Interviewer: Which surface does the binder cover? The target is a tyrosine-specific protein phosphatase domain-containing protein from the DPANN group.

Target sequence: MDLEILSLLEACEYRPKNRTYALRIASPKHLYESPVFDLVNSPLYTIVTYAFEDENPPRLYHSLTESLAKQILTDFKDRGLDQDTLLVHCSRGQNRSPAVGMALNDIFGLGYDRKVLKQKFPEANWHVYRRLLEVSKAI

Starting 74-residue minibinder: QEEFERRLREAARANDPEAFLEVLKAFWAQVGDARAIIRVLRALYRAARSPEMRRLIREMILIFESYDYRRRRQ

Predicted structure:
């Protein structure tokens, strides 16, 4: 399974070449649903969208609920694992989407080296990552 | 382009985020240069008085900065 961890603008440019599970992370305060934020219209996409706050830097711990984490994991297990590409994006592509991508890689064994991913995304949201791992142990 | 900048200023003064984003999309499509967009957005941020418009402009700056940064690293 190919893994694409992108920013919003990169995701909007992306053209899927195979069956692609597009996991979109938006802010709950997101007012920007204009056409500039749409993914390319393609029958290859399976699109899921989740909204949770990113990084109030001192207060990151409020952003991803246990309930939403369960939904992300369950949806990926049921609809994502048989796809050819996992695309994960947020606004900046530095904090939330790398954390989700790294967590799904480690939980479902997608085969990517954790050290390499961590070096590529040193600003990944640790709270998001840990929440997903903790919830995965309870499912 | 001076026309896109004028239209962006008008949308910001009107506190109209939808109009602002539509103009910004057209500007981005024409220019295709994140650094040019960022320069304009920074000037608009300094001039903006509405807290809501300042937040929108700042968010767009961060989005274009992240895009530019990631492209340079590849």
């Amino acid at each position: 399974m190919d893994l694409e961890i992108l920013s919003l603008l990169e995701a909007c440019e992306y053209r899927p070449k195979n069956r692609t599970y597009a996991l979109r992370i938006a802010s709950p305060k997101h007012l920007y649903e204009s056409p500039v934020f749409d993914l390319v219209n393609s029958p290859l996409y399976t699109i899921v969208t989740y909204a949770f706050e990113d990084e109030n830097p001192p207060r990151l711990y409020h952003s991803l609920t246990e309930s939403l984490a369960k939904q992300i994991l369950t949806d990926f297990k049921d609809r994502g694992l048989d796809q050819d590409t996992l695309l994960v994006h947020c606004s900046r592509g530095q904090n939330r989407s790398p954390a989700v991508g790294m967590a799904l890689n480690d939980i479902f064994g997608l085969g990517y080296d954790r050290k390499v991913l961590k070096q590529k995304f040193p600003e990944a949201n640790w709270h998001v990552y840990r929440r997903l791992l903790e919830v995965s142990k309870a499912i | 382009q001076e026309e896109f900048e004028r239209r962006l200023r008008e949308a910001a003064r009107a506190n109209d985020p939808e109009a602002f984003l539509e103009v910004l999309k057209a500007f981005w499509a024409q220019v295709g240069d994140a650094r040019a967009i960022i320069r304009v957005l920074r000037a608009l941020y300094r001039a903006a008085r509405s807290p809501e418009m300042r937040r929108l402009i700042r968010e767009m700056i961060l989005i274009f900065e992240s895009y530019d940064y990631r492209r340079r690293r590849q």

Designer: It covers the target's helix around L9 and E10, the loop from H30 to F37, and the loop around R92, using its own second and fourth helices. All structures and outcomes here are computed predictions, untested by experiment.

Interviewer: Binder E22 has no steady contact, while L56 rests on target Y32. Does E22V+L56M enhance binding?

Designer: Yes, predicted binding is enhanced, and this becomes the current lead. V22 grazes target V36, M56 makes no steady contact, and binder E18 gains a hydrogen bond to target S34. Neither substitution can be credited alone.

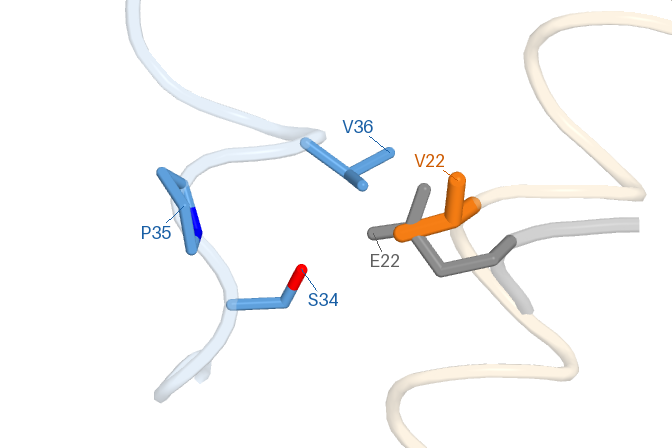
E22V, with the old side chain gray, the new one orange, and target S34, P35 and V36 blue. Only one of the repeated predictions is pictured each time, with dashes for its possible hydrogen bonds; the text goes by what most predictions agree on, which may be fewer bonds.

Interviewer: Binder K25 hydrogen-bonds to target V36's backbone, E59 touches target H30, and Y67 lies across target L9, E10 and E13. Would K25H+E59R+Y67L strengthen binding?

Designer: No, it is predicted to weaken greatly, with no reliable placement. Losing the K25 bond and Y67's hydrogen bond to target E13 may contribute.

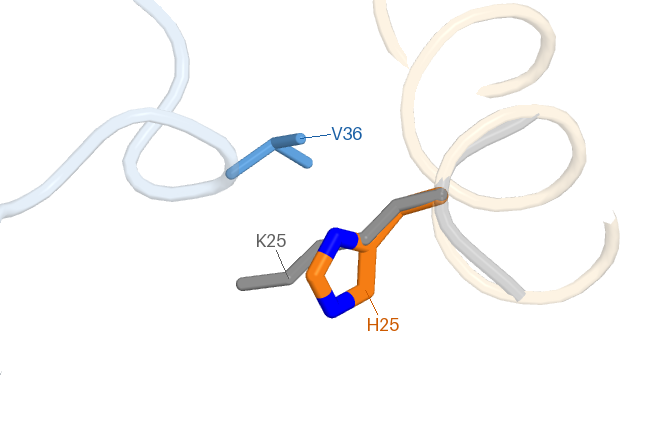
K25H near target V36, overlaid on the lead's pose.

Interviewer: Binder R73 brushes target Q119 and K120. Does R73Y make the binder less sticky?

Designer: No, it is modelled as about equally sticky, and is not kept. Y73 has no steady contact, though binder Q74 gains a hydrogen bond to target K120's backbone. The position seems peripheral.

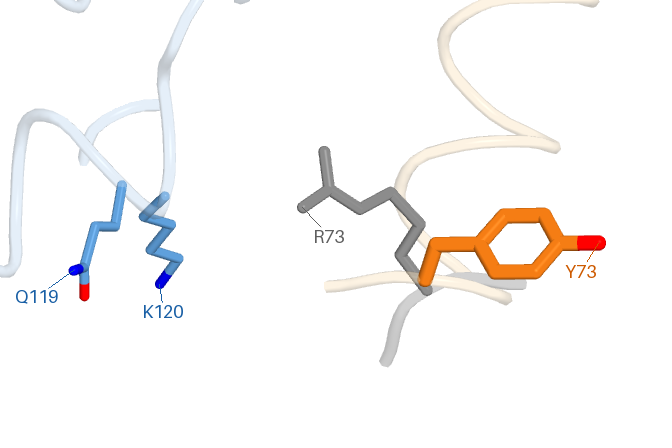
R73Y with target Q119 and K120.

Interviewer: Binder L21 sits against target V36 and F37, beside K25's backbone bond. How would you characterise L21S+K25V?

Designer: Unfavourable: predicted binding suffers badly. S21 only skims the loop, and V25 touches target V36 without the hydrogen bond. Both side chains are probably too short.

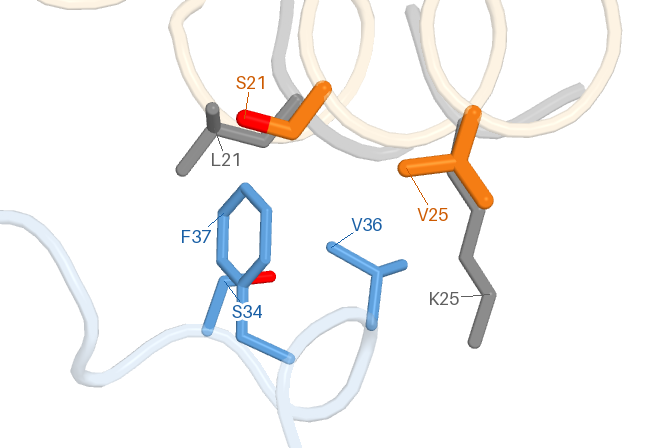
L21S+K25V with target S34, V36 and F37.

Interviewer: Binder S66 hydrogen-bonds to the target's R92 backbone and Q94. Does S66L reduce binding?

Designer: Yes, sharply in the prediction, which finds no dependable pose. Leucine lacks the hydroxyl and probably crowds this loop.

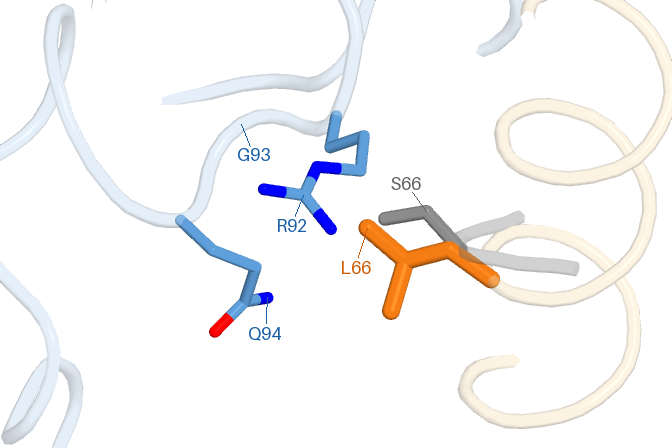
S66L with target R92, G93 and Q94.

Interviewer: Besides those S66 bonds, binder E59 touches target H30 and Q74 grazes target E10. Would E59T+S66L+Q74H leave binding unaffected?

Designer: No, predicted binding drops steeply, and the placement is uncertain. S66L alone could account for that.

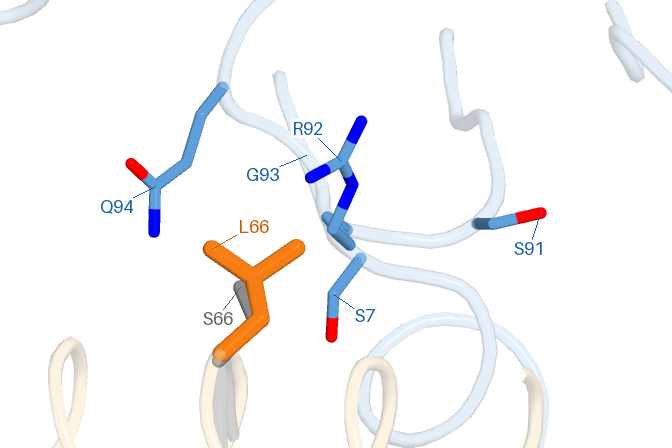
S66L near target S91, R92 and Q94, overlaid on the lead's pose.

Interviewer: Binder R70 forms a salt bridge with target E10 and hydrogen-bonds to the target backbone at I5 and G93. Is binding enhanced by R70K?

Designer: No, modelled binding is greatly diminished. Lysine keeps the salt bridge and the I5 bond but loses G93. Charge seems insufficient here, where arginine's branched tip can bridge both backbone sites.

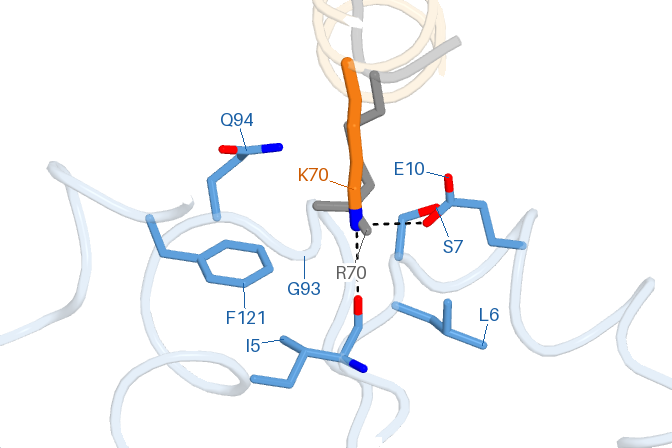
R70K with target I5, E10 and G93.

Interviewer: Binder Y69 leans on target Q94. With Y69T, would binding get stronger?

Designer: No, it is expected to weaken severely, and no trustworthy pose emerges. Threonine may be too short to reach Q94, and it suits helices poorly.

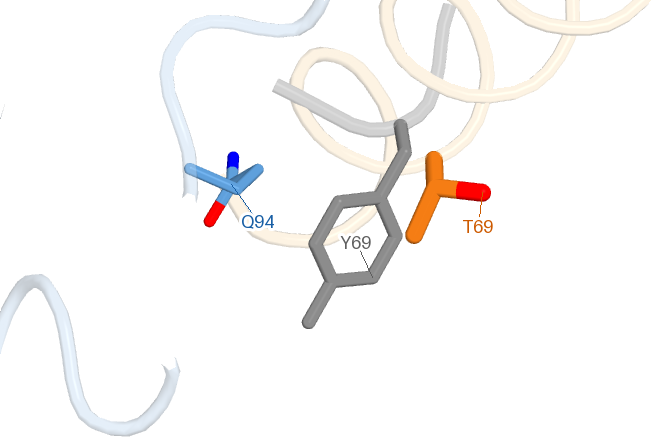
Y69T with target Q94.

Interviewer: Binder E18 and K25 hydrogen-bond to target S34 and V36, and F64 touches target L9. Is E18D+K25E+F64Y less sticky?

Designer: Yes, it is predicted to be less sticky, and it sits differently. D18 forms a salt bridge with target K29, E25 bonds to target H30, and Y64 meets target V36. These contacts apparently do not repay the lost ones.

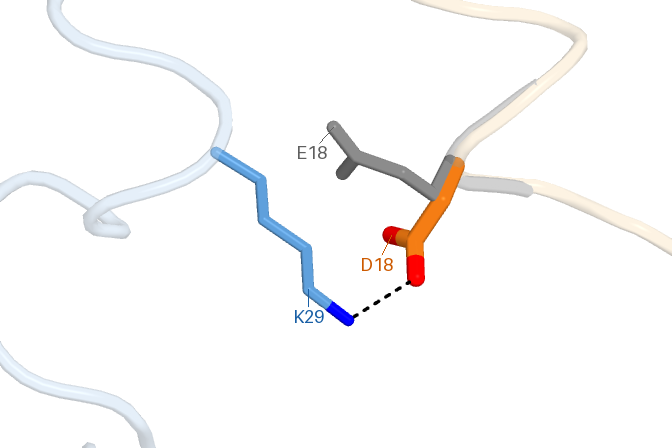
E18D near target K29, with the old binder overlaid on the variant's pose.

Interviewer: Binder V22 grazes target V36, and Y69 rests on target Q94. What is the effect of V22Q+Y69F?

Designer: Very unfavourable for predicted binding. Neither new residue holds a contact, and the binder shifts, with its L21 leaving target F37. Either substitution could be responsible.

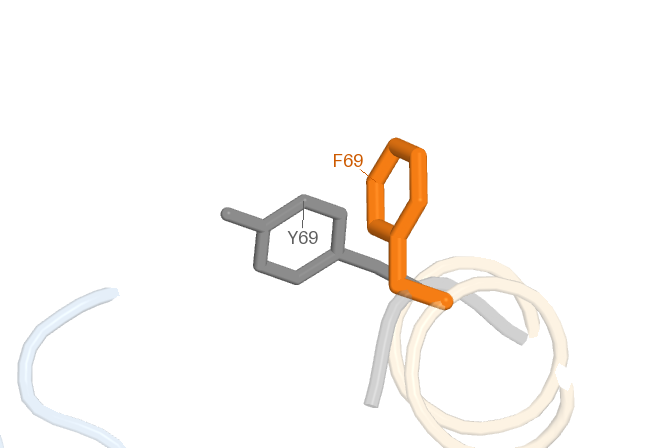
Y69F, with the old binder overlaid on the variant's pose and no target residue near enough to draw.

Interviewer: Binder Y69 meets target Q94, while R70 links target I5, E10 and G93. Does Y69F+R70Q reduce binding?

Designer: Yes, computed binding falls a long way. F69 loses its contact, and Q70 turns to the target's R92 backbone and Q94. The missing salt bridge is a likely part of the cost.

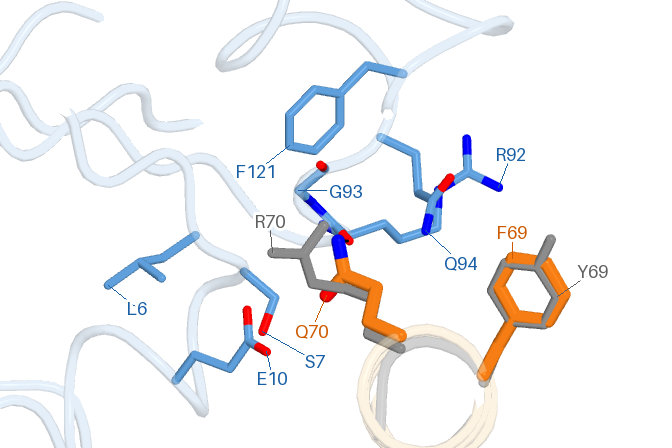
Y69F+R70Q with target E10, R92, G93 and Q94.

Interviewer: Binder R71 forms a salt bridge with target E13. Is it true that R71Y leaves binding unaffected?

Designer: No, predicted binding drops heavily, without a credible pose. That glutamate probably needs a positive partner.

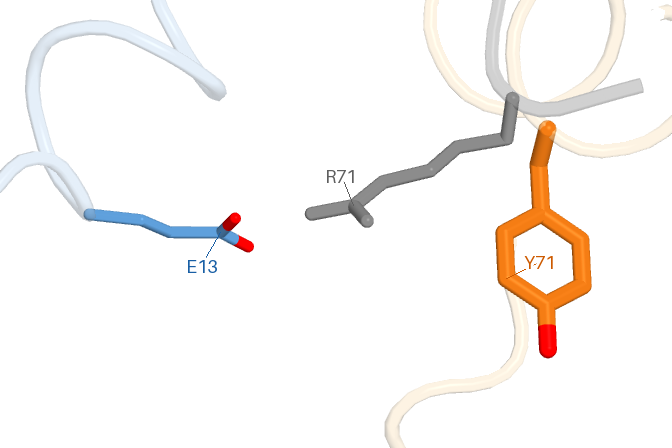
R71Y near target E13, overlaid on the lead's pose.

Interviewer: Binder K25 bonds to target V36, and R70 and R71 pair with target E10 and E13. Does K25V+R70D+R71N enhance binding?

Designer: No, it is predicted to be much diminished, and the binder cannot be placed reliably. Both positive partners are gone, and D70 may repel target E10.

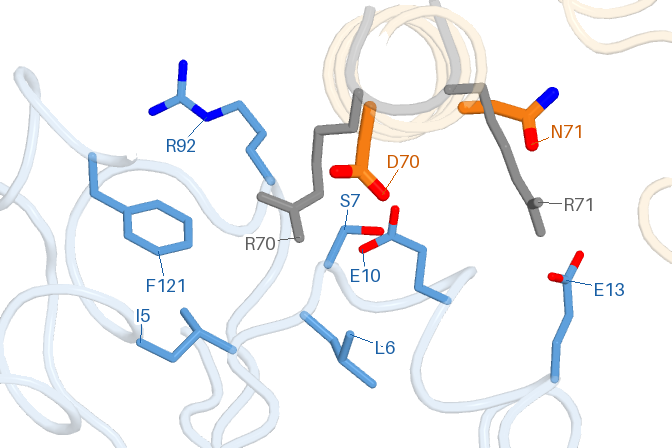
R70D+R71N near target E10 and E13, overlaid on the lead's pose.

Interviewer: Binder L62 brushes target R92, Y69 touches target Q94, and R71 pairs with target E13. Would L62I+Y69R+R71K bind more strongly?

Designer: Yes, predicted binding gets stronger, making this the current lead. I62 settles against target R92, R69 grazes target Q94, and K71 keeps the salt bridge. Binder P17 and E18 now meet target Y32, and V22 presses on target V36. Closer seating may explain the gain, but no substitution is isolated.

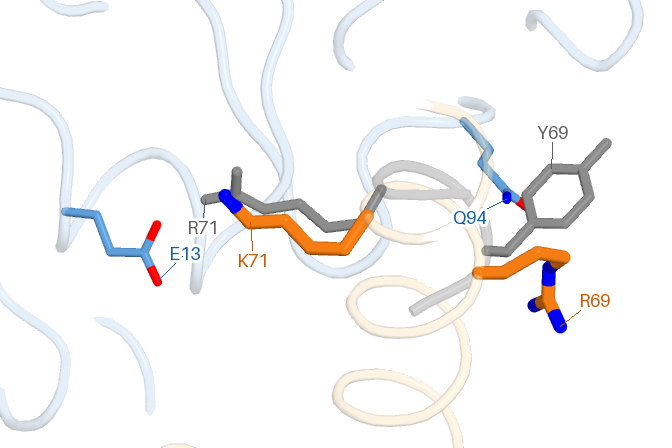
Y69R+R71K with target E13 and Q94.

Interviewer: Binder I62 touches target R92, I63 contacts target L9 and S91, and K71 pairs with target E13. Is I62D+I63M+K71V less sticky?

Designer: Yes, far less sticky in the prediction, with no settled pose. Valine cannot form the salt bridge, and methionine may fit poorly, but the effects are entangled.

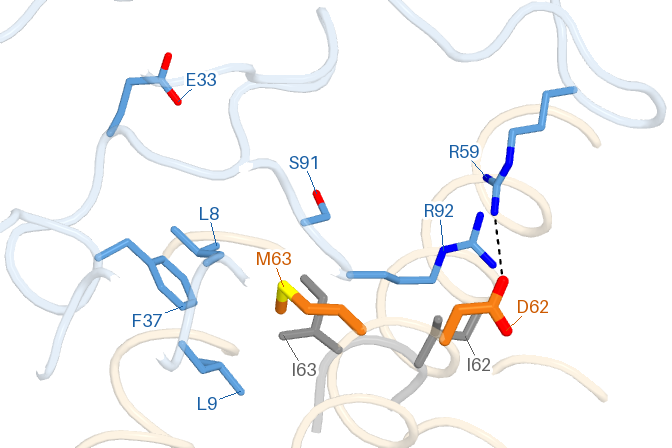
I62D+I63M with target L9, E33, S91 and R92.

Interviewer: Binder L21 nestles among target Y32, V36 and F37. How would you characterise L21Y?

Designer: Unfavourable: modelled binding suffers greatly. Y21 keeps target V36 and F37 but trades Y32 for S34. The contacts hardly explain so large a loss, though leucine's shape may fit better.

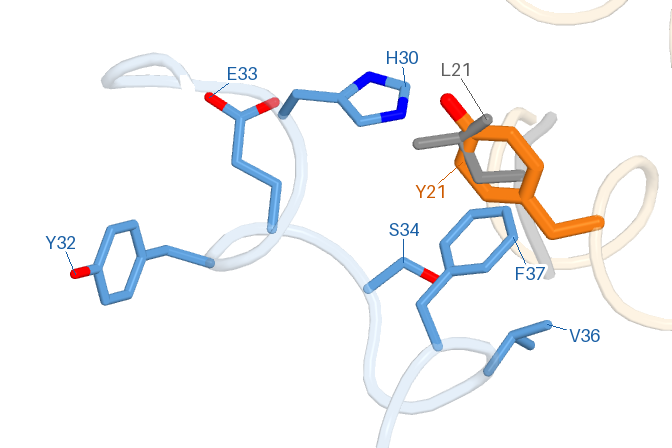
L21Y with target Y32, S34, V36 and F37.

Interviewer: Binder I62 lies against target R92. Does I62D alone reduce binding?

Designer: No, it increases predicted binding and becomes the current lead. D62 only brushes R92, while binder E59 gains contact with target E33. A negative charge near arginine may help, although no salt bridge appears. The earlier loss with I62D therefore probably involves I63M, K71V or both.

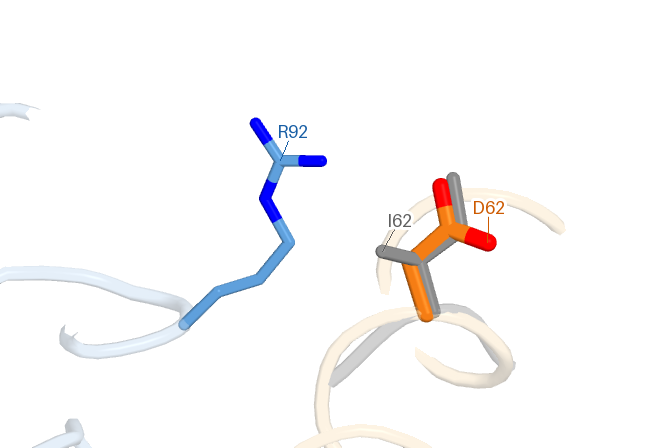
I62D with target R92.

Interviewer: Binder I63 contacts target L9, E33 and S91. Would I63A leave binding unaffected?

Designer: No, predicted binding drops sharply. A63 touches only target L8, and binder E18 and V22 lose their packing. Alanine probably leaves a gap that isoleucine fills.

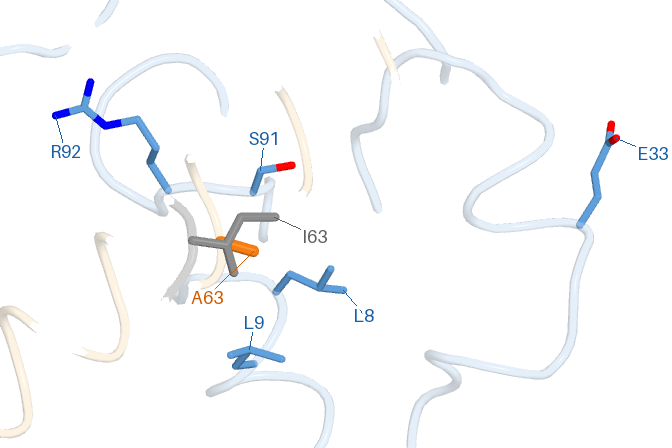
I63A with target L8, L9, E33 and S91.

Interviewer: Binder E59 touches target H30 and the like-charged E33, and hydrogen-bonds to target S91. Is binding enhanced by E59P?

Designer: No, computed binding is severely diminished, with no convincing placement. Proline removes the possible repulsion, but it cannot make that bond and probably disrupts the fourth helix.

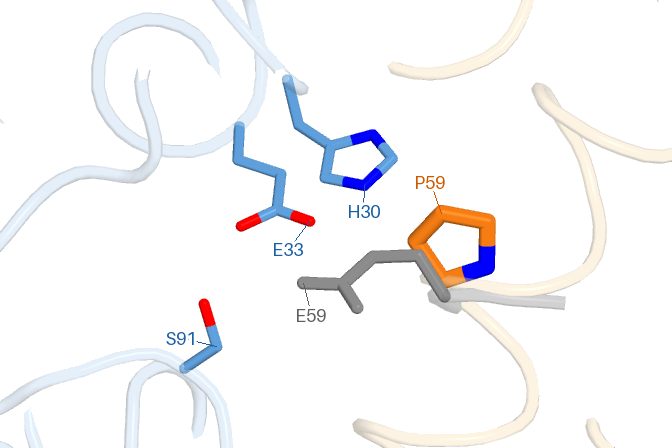
E59P near target H30, E33 and S91, overlaid on the lead's pose.

Interviewer: Which design comes out best overall?

Designer: The one carrying E22V+L56M+L62D+Y69R+R71K relative to the start. It is predicted to bind far better, with a confidently modelled interface.

Its sequence: QEEFERRLREAARANDPEAFLVVLKAFWAQVGDARAIIRVLRALYRAARSPEMRRMIREMIDIFESYDRRKRRQ

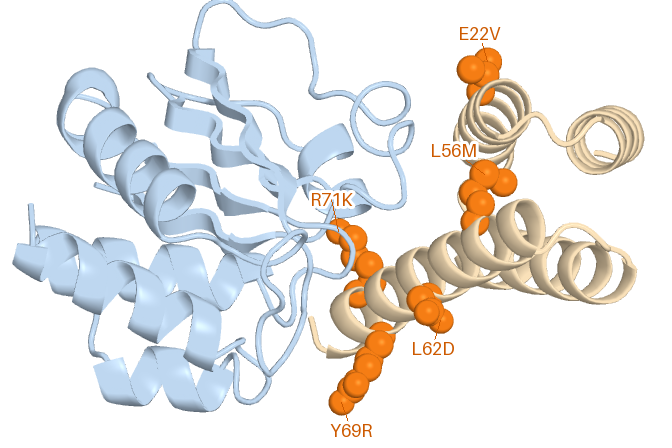
The final complex, with the target pale blue, the binder pale orange, and side chains that differ from the start as orange spheres.

Interviewer: What does this target want from a binder?

Designer: On the binder's fourth helix, the predictions favor arginine at 70 for target E10 and the nearby backbone, and a positive charge at 71 for target E13. They also favor a small hydrogen-bonding serine at 66 against the target's R92 loop, and isoleucine at 63 against target L9. Aspartate suits 62, and 69 seems to prefer a long side chain with a polar tip.

On the second helix, they favor leucine at 21 among target Y32, V36 and F37. Binder K25 and Y67 look useful for their hydrogen bonds, though neither is changed alone.

The predictions argue against removing the salt bridges, adding bulk at 66, shrinking 63, putting tyrosine at 21, or placing proline at 59 within the helix.